Biochemist: The target is a nucleoside 2-deoxyribosyltransferase from Phycisphaerales. What is its site like?

Structural biologist: It spans helices and loops, mixing aromatic and aliphatic side chains with charged ones. Every structure and outcome here is computed, with no binding measured.

Biochemist: The target sequence is: MTTRTLSSIPPGTTPRAAVAGAPLPRTKRRVYLAGKMHGSGNWRLPLVPRLGVEPFGQPIDCGRFIFTGPHFVPFCGQSHEWVGWHAGVEQHDSSPWPAPEFSRPRWVVPGLCMEWIRESDLFFAWINATDCHATLLELGWAHALGKPVYLAFSTRDLARQMWFARHCPRTTAHVHASPAEALDRALAWEVPFE

The starting minibinder, our first parent, is: ETKAERDAKYLKAIKHINREILKMARIFLAEAEAAGLEDEAKALREAVKMIEAVINADTYEEAKQLFKEFKEYADKDMSFLN

Here is the predicted structure of the unmutated complex.
Amino acid sequence: MTTRTLSSIPPGTTPRAAVAGAPLPRTKRRVYLAGKMHGSGNWRLPLVPRLGVEPFGQPIDCGRFIFTGPHFVPFCGQSHEWVGWHAGVEQHDSSPWPAPEFSRPRWVVPGLCMEWIRESDLFFAWINATDCHATLLELGWAHALGKPVYLAFSTRDLARQMWFARHCPRTTAHVHASPAEALDRALAWEVPFE
Amino acid sequence: ETKAERDAKYLKAIKHINREILKMARIFLAEAEAAGLEDEAKALREAVKMIEAVINADTYEEAKQLFKEFKEYADKDMSFLN
């Protein structure tokens, strides 16, 4: 962007930010990929092949979109009080036990997720179970931060049960056979301007 | 990838993770101090020192050992955060 974008901003609103000089293109959608981690088959790994590669914990250009988080694998080392992350040891972890030195205590996790959601242009959630408590909390944060929300349900029954989430502002919801299918549709979604 | 290259990468990763932990530990310390929660504040001050030692390590093996010590401490003496 040059400086010309500012001329269209209505009075009394926050100006749309000028194009940043970030290493990743600003025009790609920045997406937070929410969804239950435990028992969900590491569904993010095929979509984010550079997960855990340098620079750590920074947005990742995945070609079609920029991944803002969460920068975790599903389980931390030797206790459920620690959340693991692989620092580029493997492209994807076939072991259930990541190395303990690449983990975070759980009390760090909510603050990190909030920061990563704030960095996103789109909050995407893959909902494949009813016990996705952290995902639903993150959804509330995303709404409070004014983020558009794409809810992808694995079944019609889950979508019916979560009617409250589906009817929140700036939210679209669909049933999908897989997270990859859902993300394809989410990236094509024409989100209304703020 | 050589062992030296891998260890350098792993050292960067451990330090990054511990900088994340340090940020939150300092926030919780400030909250504990403001609330007069002296036992929690004392535990968090020690945790900050241990996390800083990991961040300042010169080698991956040193960082790994220091992180192991921090993790054991956190599991034992910081259960109030669990």

Does I14W with K71D make a stronger binder, a weaker one, or neither?

Structural biologist: Much weaker, by prediction. In the parent, binder Ile14 touches target Glu101 and Phe102, and Lys71 lies against target Trp82. The variant cannot be placed reliably. Added bulk or reversed charge could be responsible.

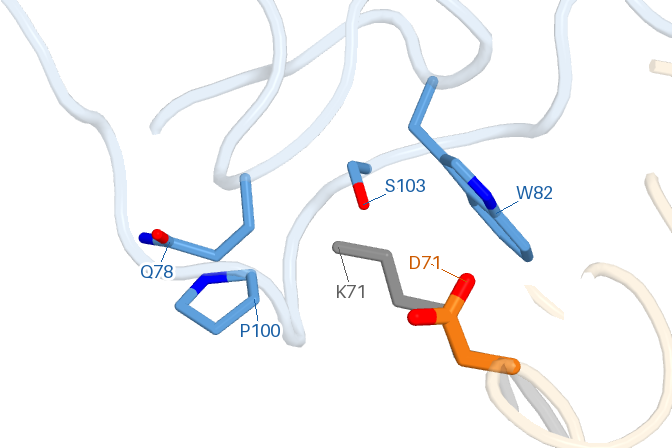
K71D overlaid on the parent's pose near target Trp82, Pro100 and Ser103, with the old side chain gray, the new one orange and target residues blue. The close-ups each come from a single predicted structure, whose polar contacts are dashed; the text follows the consensus of the predictions, so the two can differ.

Biochemist: Would A25Y disrupt binding?

Structural biologist: Yes, severely, in the prediction. Binder Ala25 sits against target Trp107, and with tyrosine no dependable pose emerges. There is probably no room for a ring.

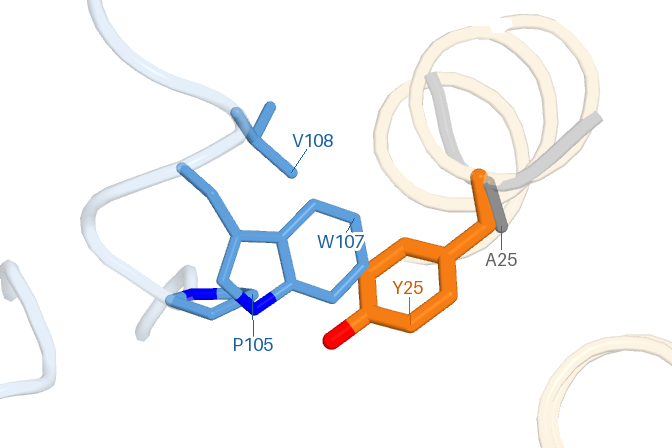
A25Y overlaid on the parent's pose, beside target Pro105, Trp107 and Val108.

Biochemist: Is binding diminished in the F28Y variant?

Structural biologist: No, it is predicted to be about the same. Either ring at binder position 28 meets target Trp107, so the hydroxyl seems to add little. The parent keeps phenylalanine.

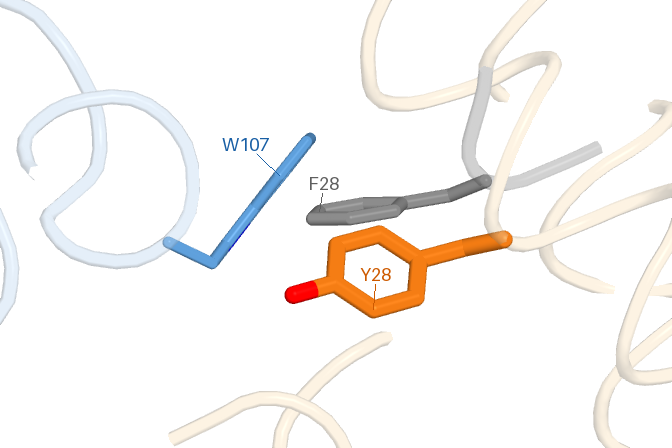
F28Y beside target Trp107.

Biochemist: Does A13E with Y60R raise, lower or preserve binding?

Structural biologist: It lowers predicted binding. Binder Glu13 keeps alanine's contacts with target Phe56 and Phe102, adding Pro55 and a hydrogen bond to the Phe56 backbone. But binder His16 no longer rests against Phe56, and Arg60 only grazes target Glu101, to which tyrosine hydrogen-bonds. This variant cannot separate the two changes.

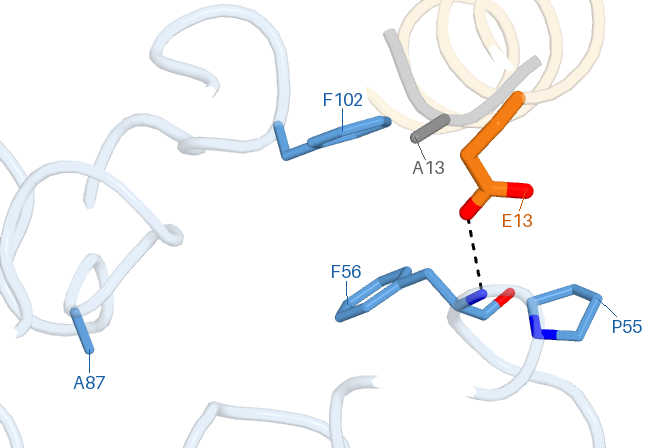
A13E among target Pro55, Phe56 and Phe102.

Biochemist: Good or bad for binding: I17S with E20A?

Structural biologist: Bad, as modelled. Binder Ser17 trades isoleucine's contact with target Phe102 for a hydrogen bond to target Arg104. Ala20 still touches target Leu112 but loses glutamate's salt bridge to Arg104. The new bond apparently cannot repay those losses.

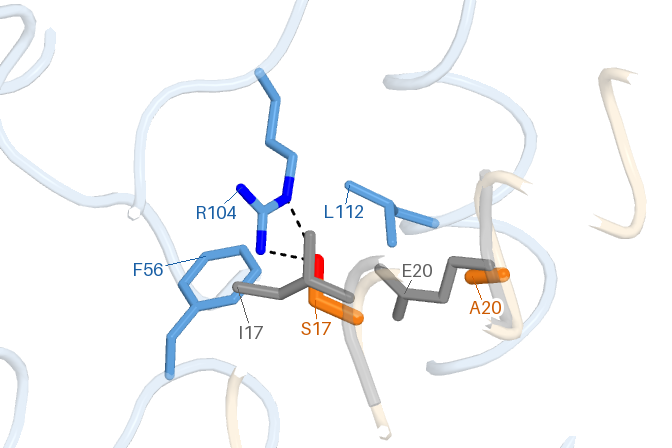
I17S and E20A near target Phe56, Arg104 and Leu112, with the parent overlaid on the new pose.

Biochemist: Where does A25F fall: stronger, weaker or unchanged?

Structural biologist: Far weaker, by prediction, with no trustworthy pose. Phenylalanine lacks tyrosine's hydroxyl, so bulk against target Trp107 is the likelier problem for both.

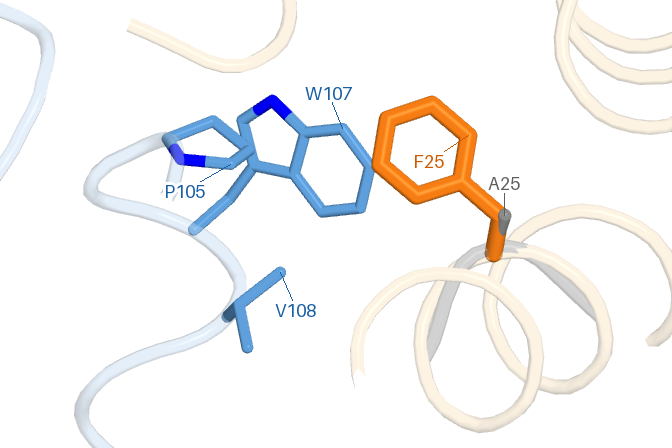
A25F overlaid on the parent's pose, beside target Pro105, Trp107 and Val108.

Biochemist: Would Y10M disrupt binding?

Structural biologist: Yes, predicted binding falls. Binder Met10 keeps tyrosine's contact with target Phe102 and also reaches Trp97, so the contact pattern doesn't explain the loss. Perhaps a rigid ring suits Phe102 better than a flexible chain.

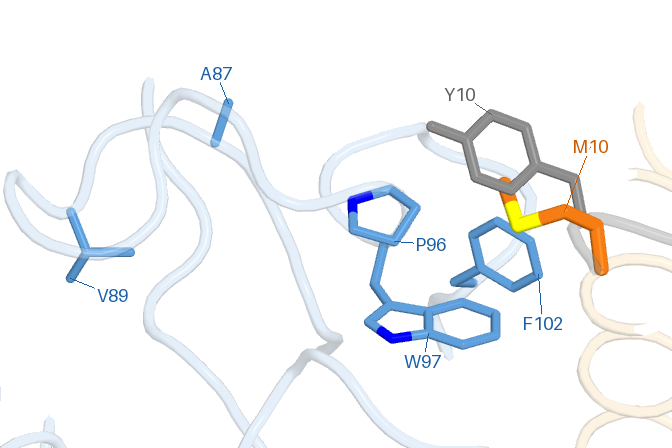
Y10M near target Trp97 and Phe102.

Biochemist: Is binding diminished with E20Y?

Structural biologist: Yes, in the model. Binder Tyr20 touches target Val108, Gly111 and Leu112 and hydrogen-bonds to the Gly111 backbone, but the salt bridge to Arg104 is gone. That charge pair appears to be worth more than the extra packing.

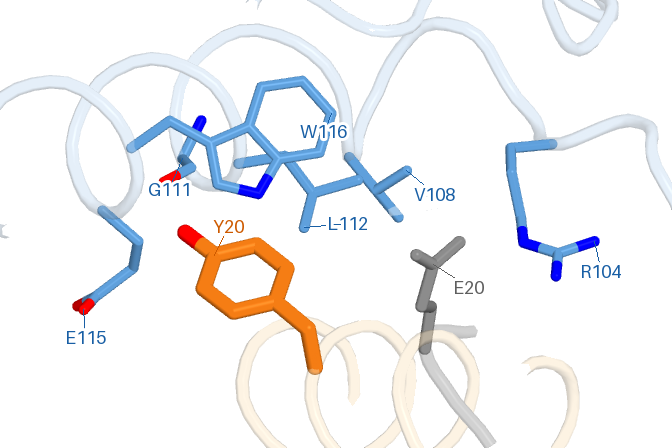
E20Y near target Arg104, Val108, Gly111 and Leu112.

Biochemist: Does E20H with K23A raise, lower or preserve binding?

Structural biologist: It sharply lowers predicted binding. The parent pairs binder Glu20 with target Arg104, and binder Lys23 with target Glu115. The variant removes those charges and has no reliable pose. Both bridges may matter, though their shares are unknown.

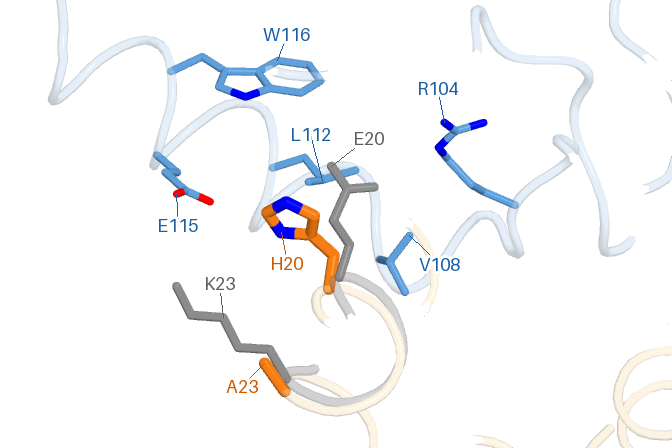
E20H and K23A near target Arg104, Leu112 and Glu115.

Biochemist: Is K12R good or bad for binding?

Structural biologist: Good, by prediction, and this variant becomes the parent. Binder Arg12 keeps lysine's salt bridge to target Glu54 and also nestles against that residue, plausibly helped by its broad guanidinium group. Elsewhere, binder Lys9 gains contact with target Val89, while His16 loses its hydrogen bond to the target's Phe56 backbone.

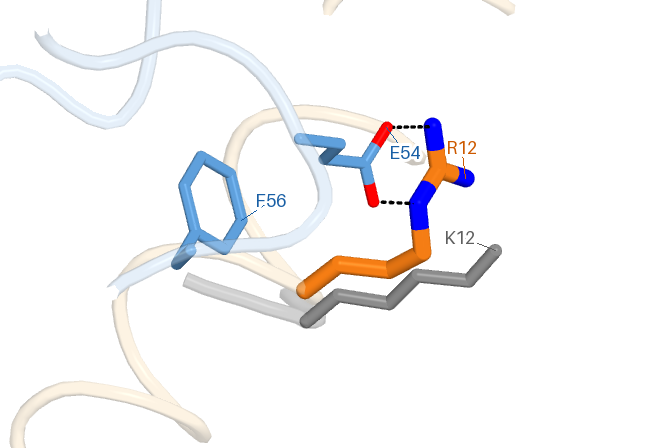
K12R beside target Glu54 and Phe56.

Biochemist: Is the new parent stronger, weaker or unchanged with Y60R alone?

Structural biologist: Essentially unchanged in the prediction, so the parent stays. Binder Arg60 finds no lasting partner, and tyrosine's hydrogen bond to target Glu101 seems dispensable. That points to A13E as the costly half of the earlier pair, perhaps by putting charge between aromatic rings, although the parent differs.

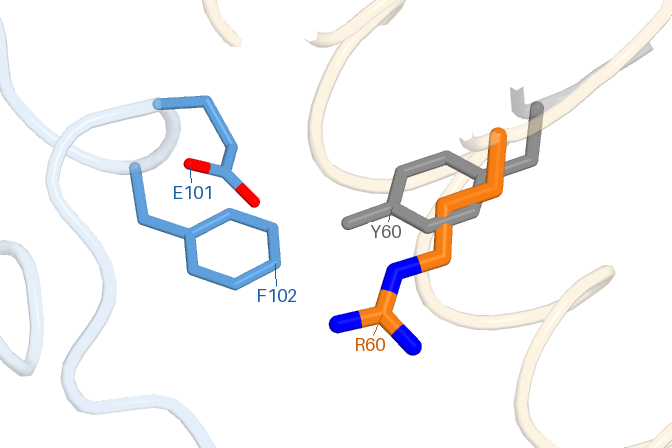
Y60R near target Glu101 and Phe102.

Biochemist: Would M24F disrupt binding?

Structural biologist: No, it enhances predicted binding and is carried forward. Binder Met24 touches target Trp107, Val108 and Gly111; phenylalanine gives up Trp107 and reaches Leu112. Glycine has no side chain, so it probably leaves a shallow hollow in the target helix that suits a flat ring.

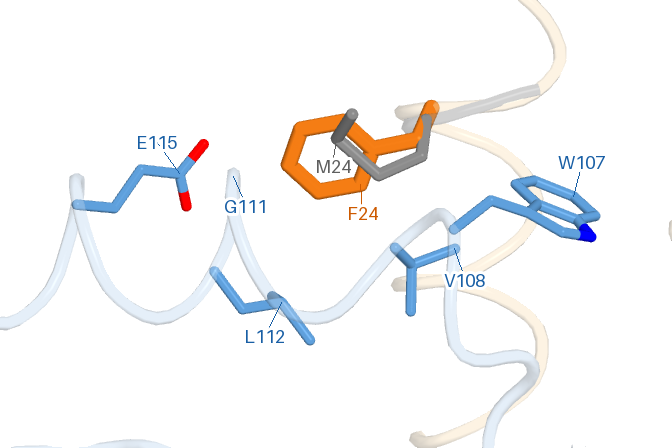
M24F near target Trp107, Val108, Gly111 and Leu112.

Biochemist: Is binding diminished by K9R with A74D?

Structural biologist: No, it is computed to improve, and both changes join the parent. Binder Lys9 only brushes target Phe56 and Val89, whereas arginine forms a salt bridge with Glu90. Binder Ala74 skims target Trp82, whereas aspartate hydrogen-bonds to Trp107, presumably at the indole NH. Binder Lys71 loses its hydrogen bonds to target Pro100 and Ser103. Either change, or both, could supply the gain.

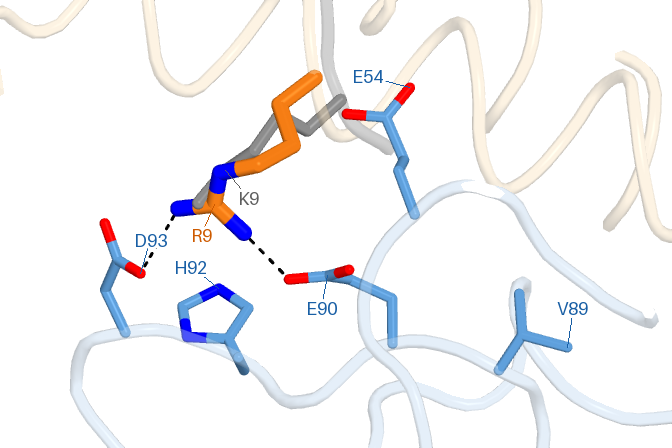
K9R near target Glu54, Val89 and Glu90.

Biochemist: Does I21R with F28M raise, lower or preserve binding?

Structural biologist: It lowers predicted binding greatly. Binder Ile21 fits against target Pro105, Trp107 and Val108; arginine loses Val108 and hydrogen-bonds to the Ser103 backbone. Binder Met28 still meets Trp107, but the pose moves, breaking the new polar links from Arg9 and Asp74. Charge in a hydrophobic patch is a plausible cause, though losing the ring at 28 may contribute.

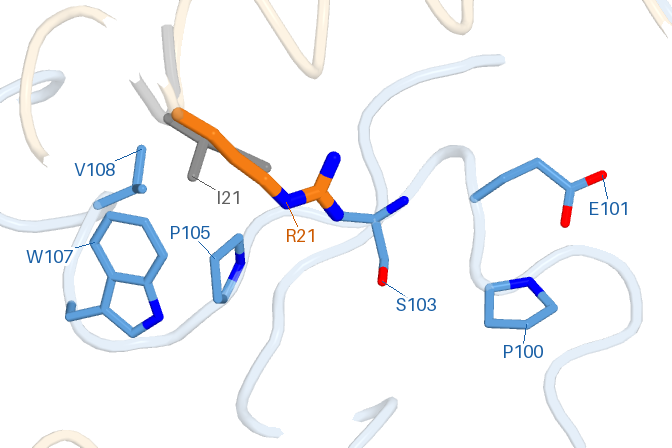
I21R near target Ser103, Pro105, Trp107 and Val108.

Biochemist: Good or bad for binding: A25V?

Structural biologist: Very bad, as modelled. Binder Val25 touches target Trp107 just as alanine does, so the contacts give no explanation. Taken with the aromatic variants, it suggests that even a small branched side chain is too large here.

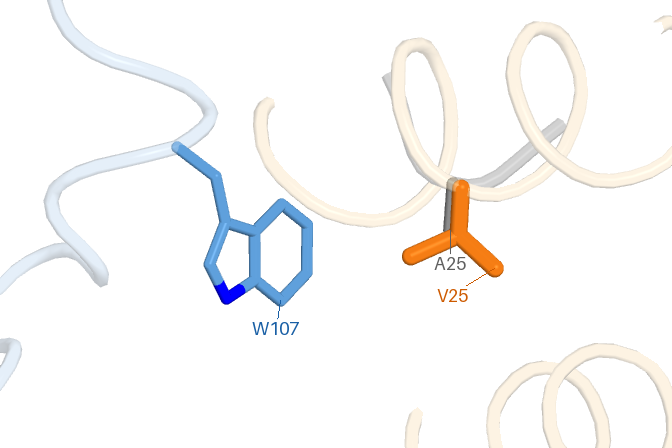
A25V beside target Trp107.

Biochemist: Does L81E make a stronger binder, a weaker one, or neither?

Structural biologist: Weaker, by prediction. Binder Leu81, in the third helix, leans on target Trp107, while glutamate makes no persistent contact. The indole probably loses some hydrophobic cover.

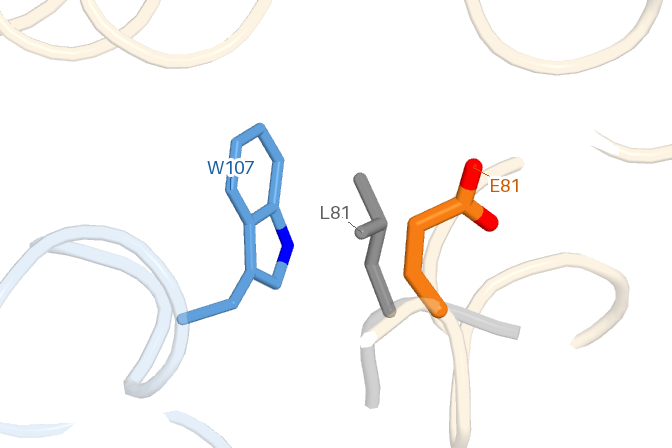
L81E near target Trp107.

Biochemist: Which design comes out best?

Structural biologist: The one carrying K9R, K12R, M24F and A74D. It is predicted to bind far better than the start, with a confidently modelled interface. Its sequence is: ETKAERDARYLRAIKHINREILKFARIFLAEAEAAGLEDEAKALREAVKMIEAVINADTYEEAKQLFKEFKEYDDKDMSFLN

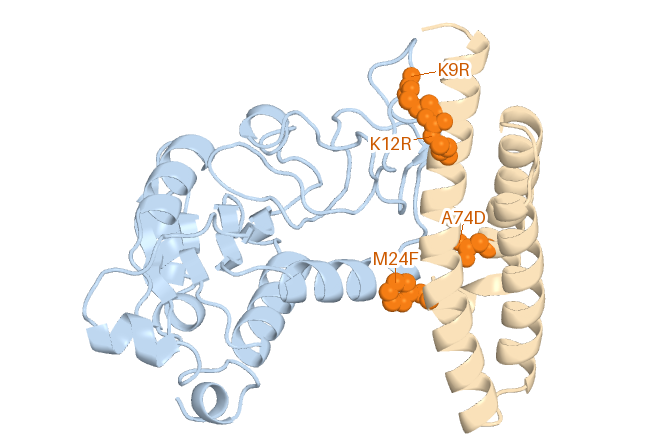
The final complex, with the target pale blue, the binder pale orange and the side chains that differ from the start as orange spheres.

Biochemist: What does this target want from a binder?

Structural biologist: The predictions favor a hydrophobic enclosure for target Trp107: binder Ile21, a small alanine at 25, phenylalanine or tyrosine at 28, Met78 and Leu81, with Asp74 offering a hydrogen bond. They favor phenylalanine at 24 over target Gly111, and binder Tyr10, Ala13, Ile14 and Ile17 around target Phe102, though only Tyr10 of those is changed alone.

Along the binder's first helix, they favor complementary charges: Arg9 for target Glu90, Arg12 for Glu54, Glu20 for Arg104 and Lys23 for Glu115. Binder position 60 looks more forgiving. They argue against enlarging Ala25, replacing Glu20, or putting charge at 81, and probably at 13 and 21 too.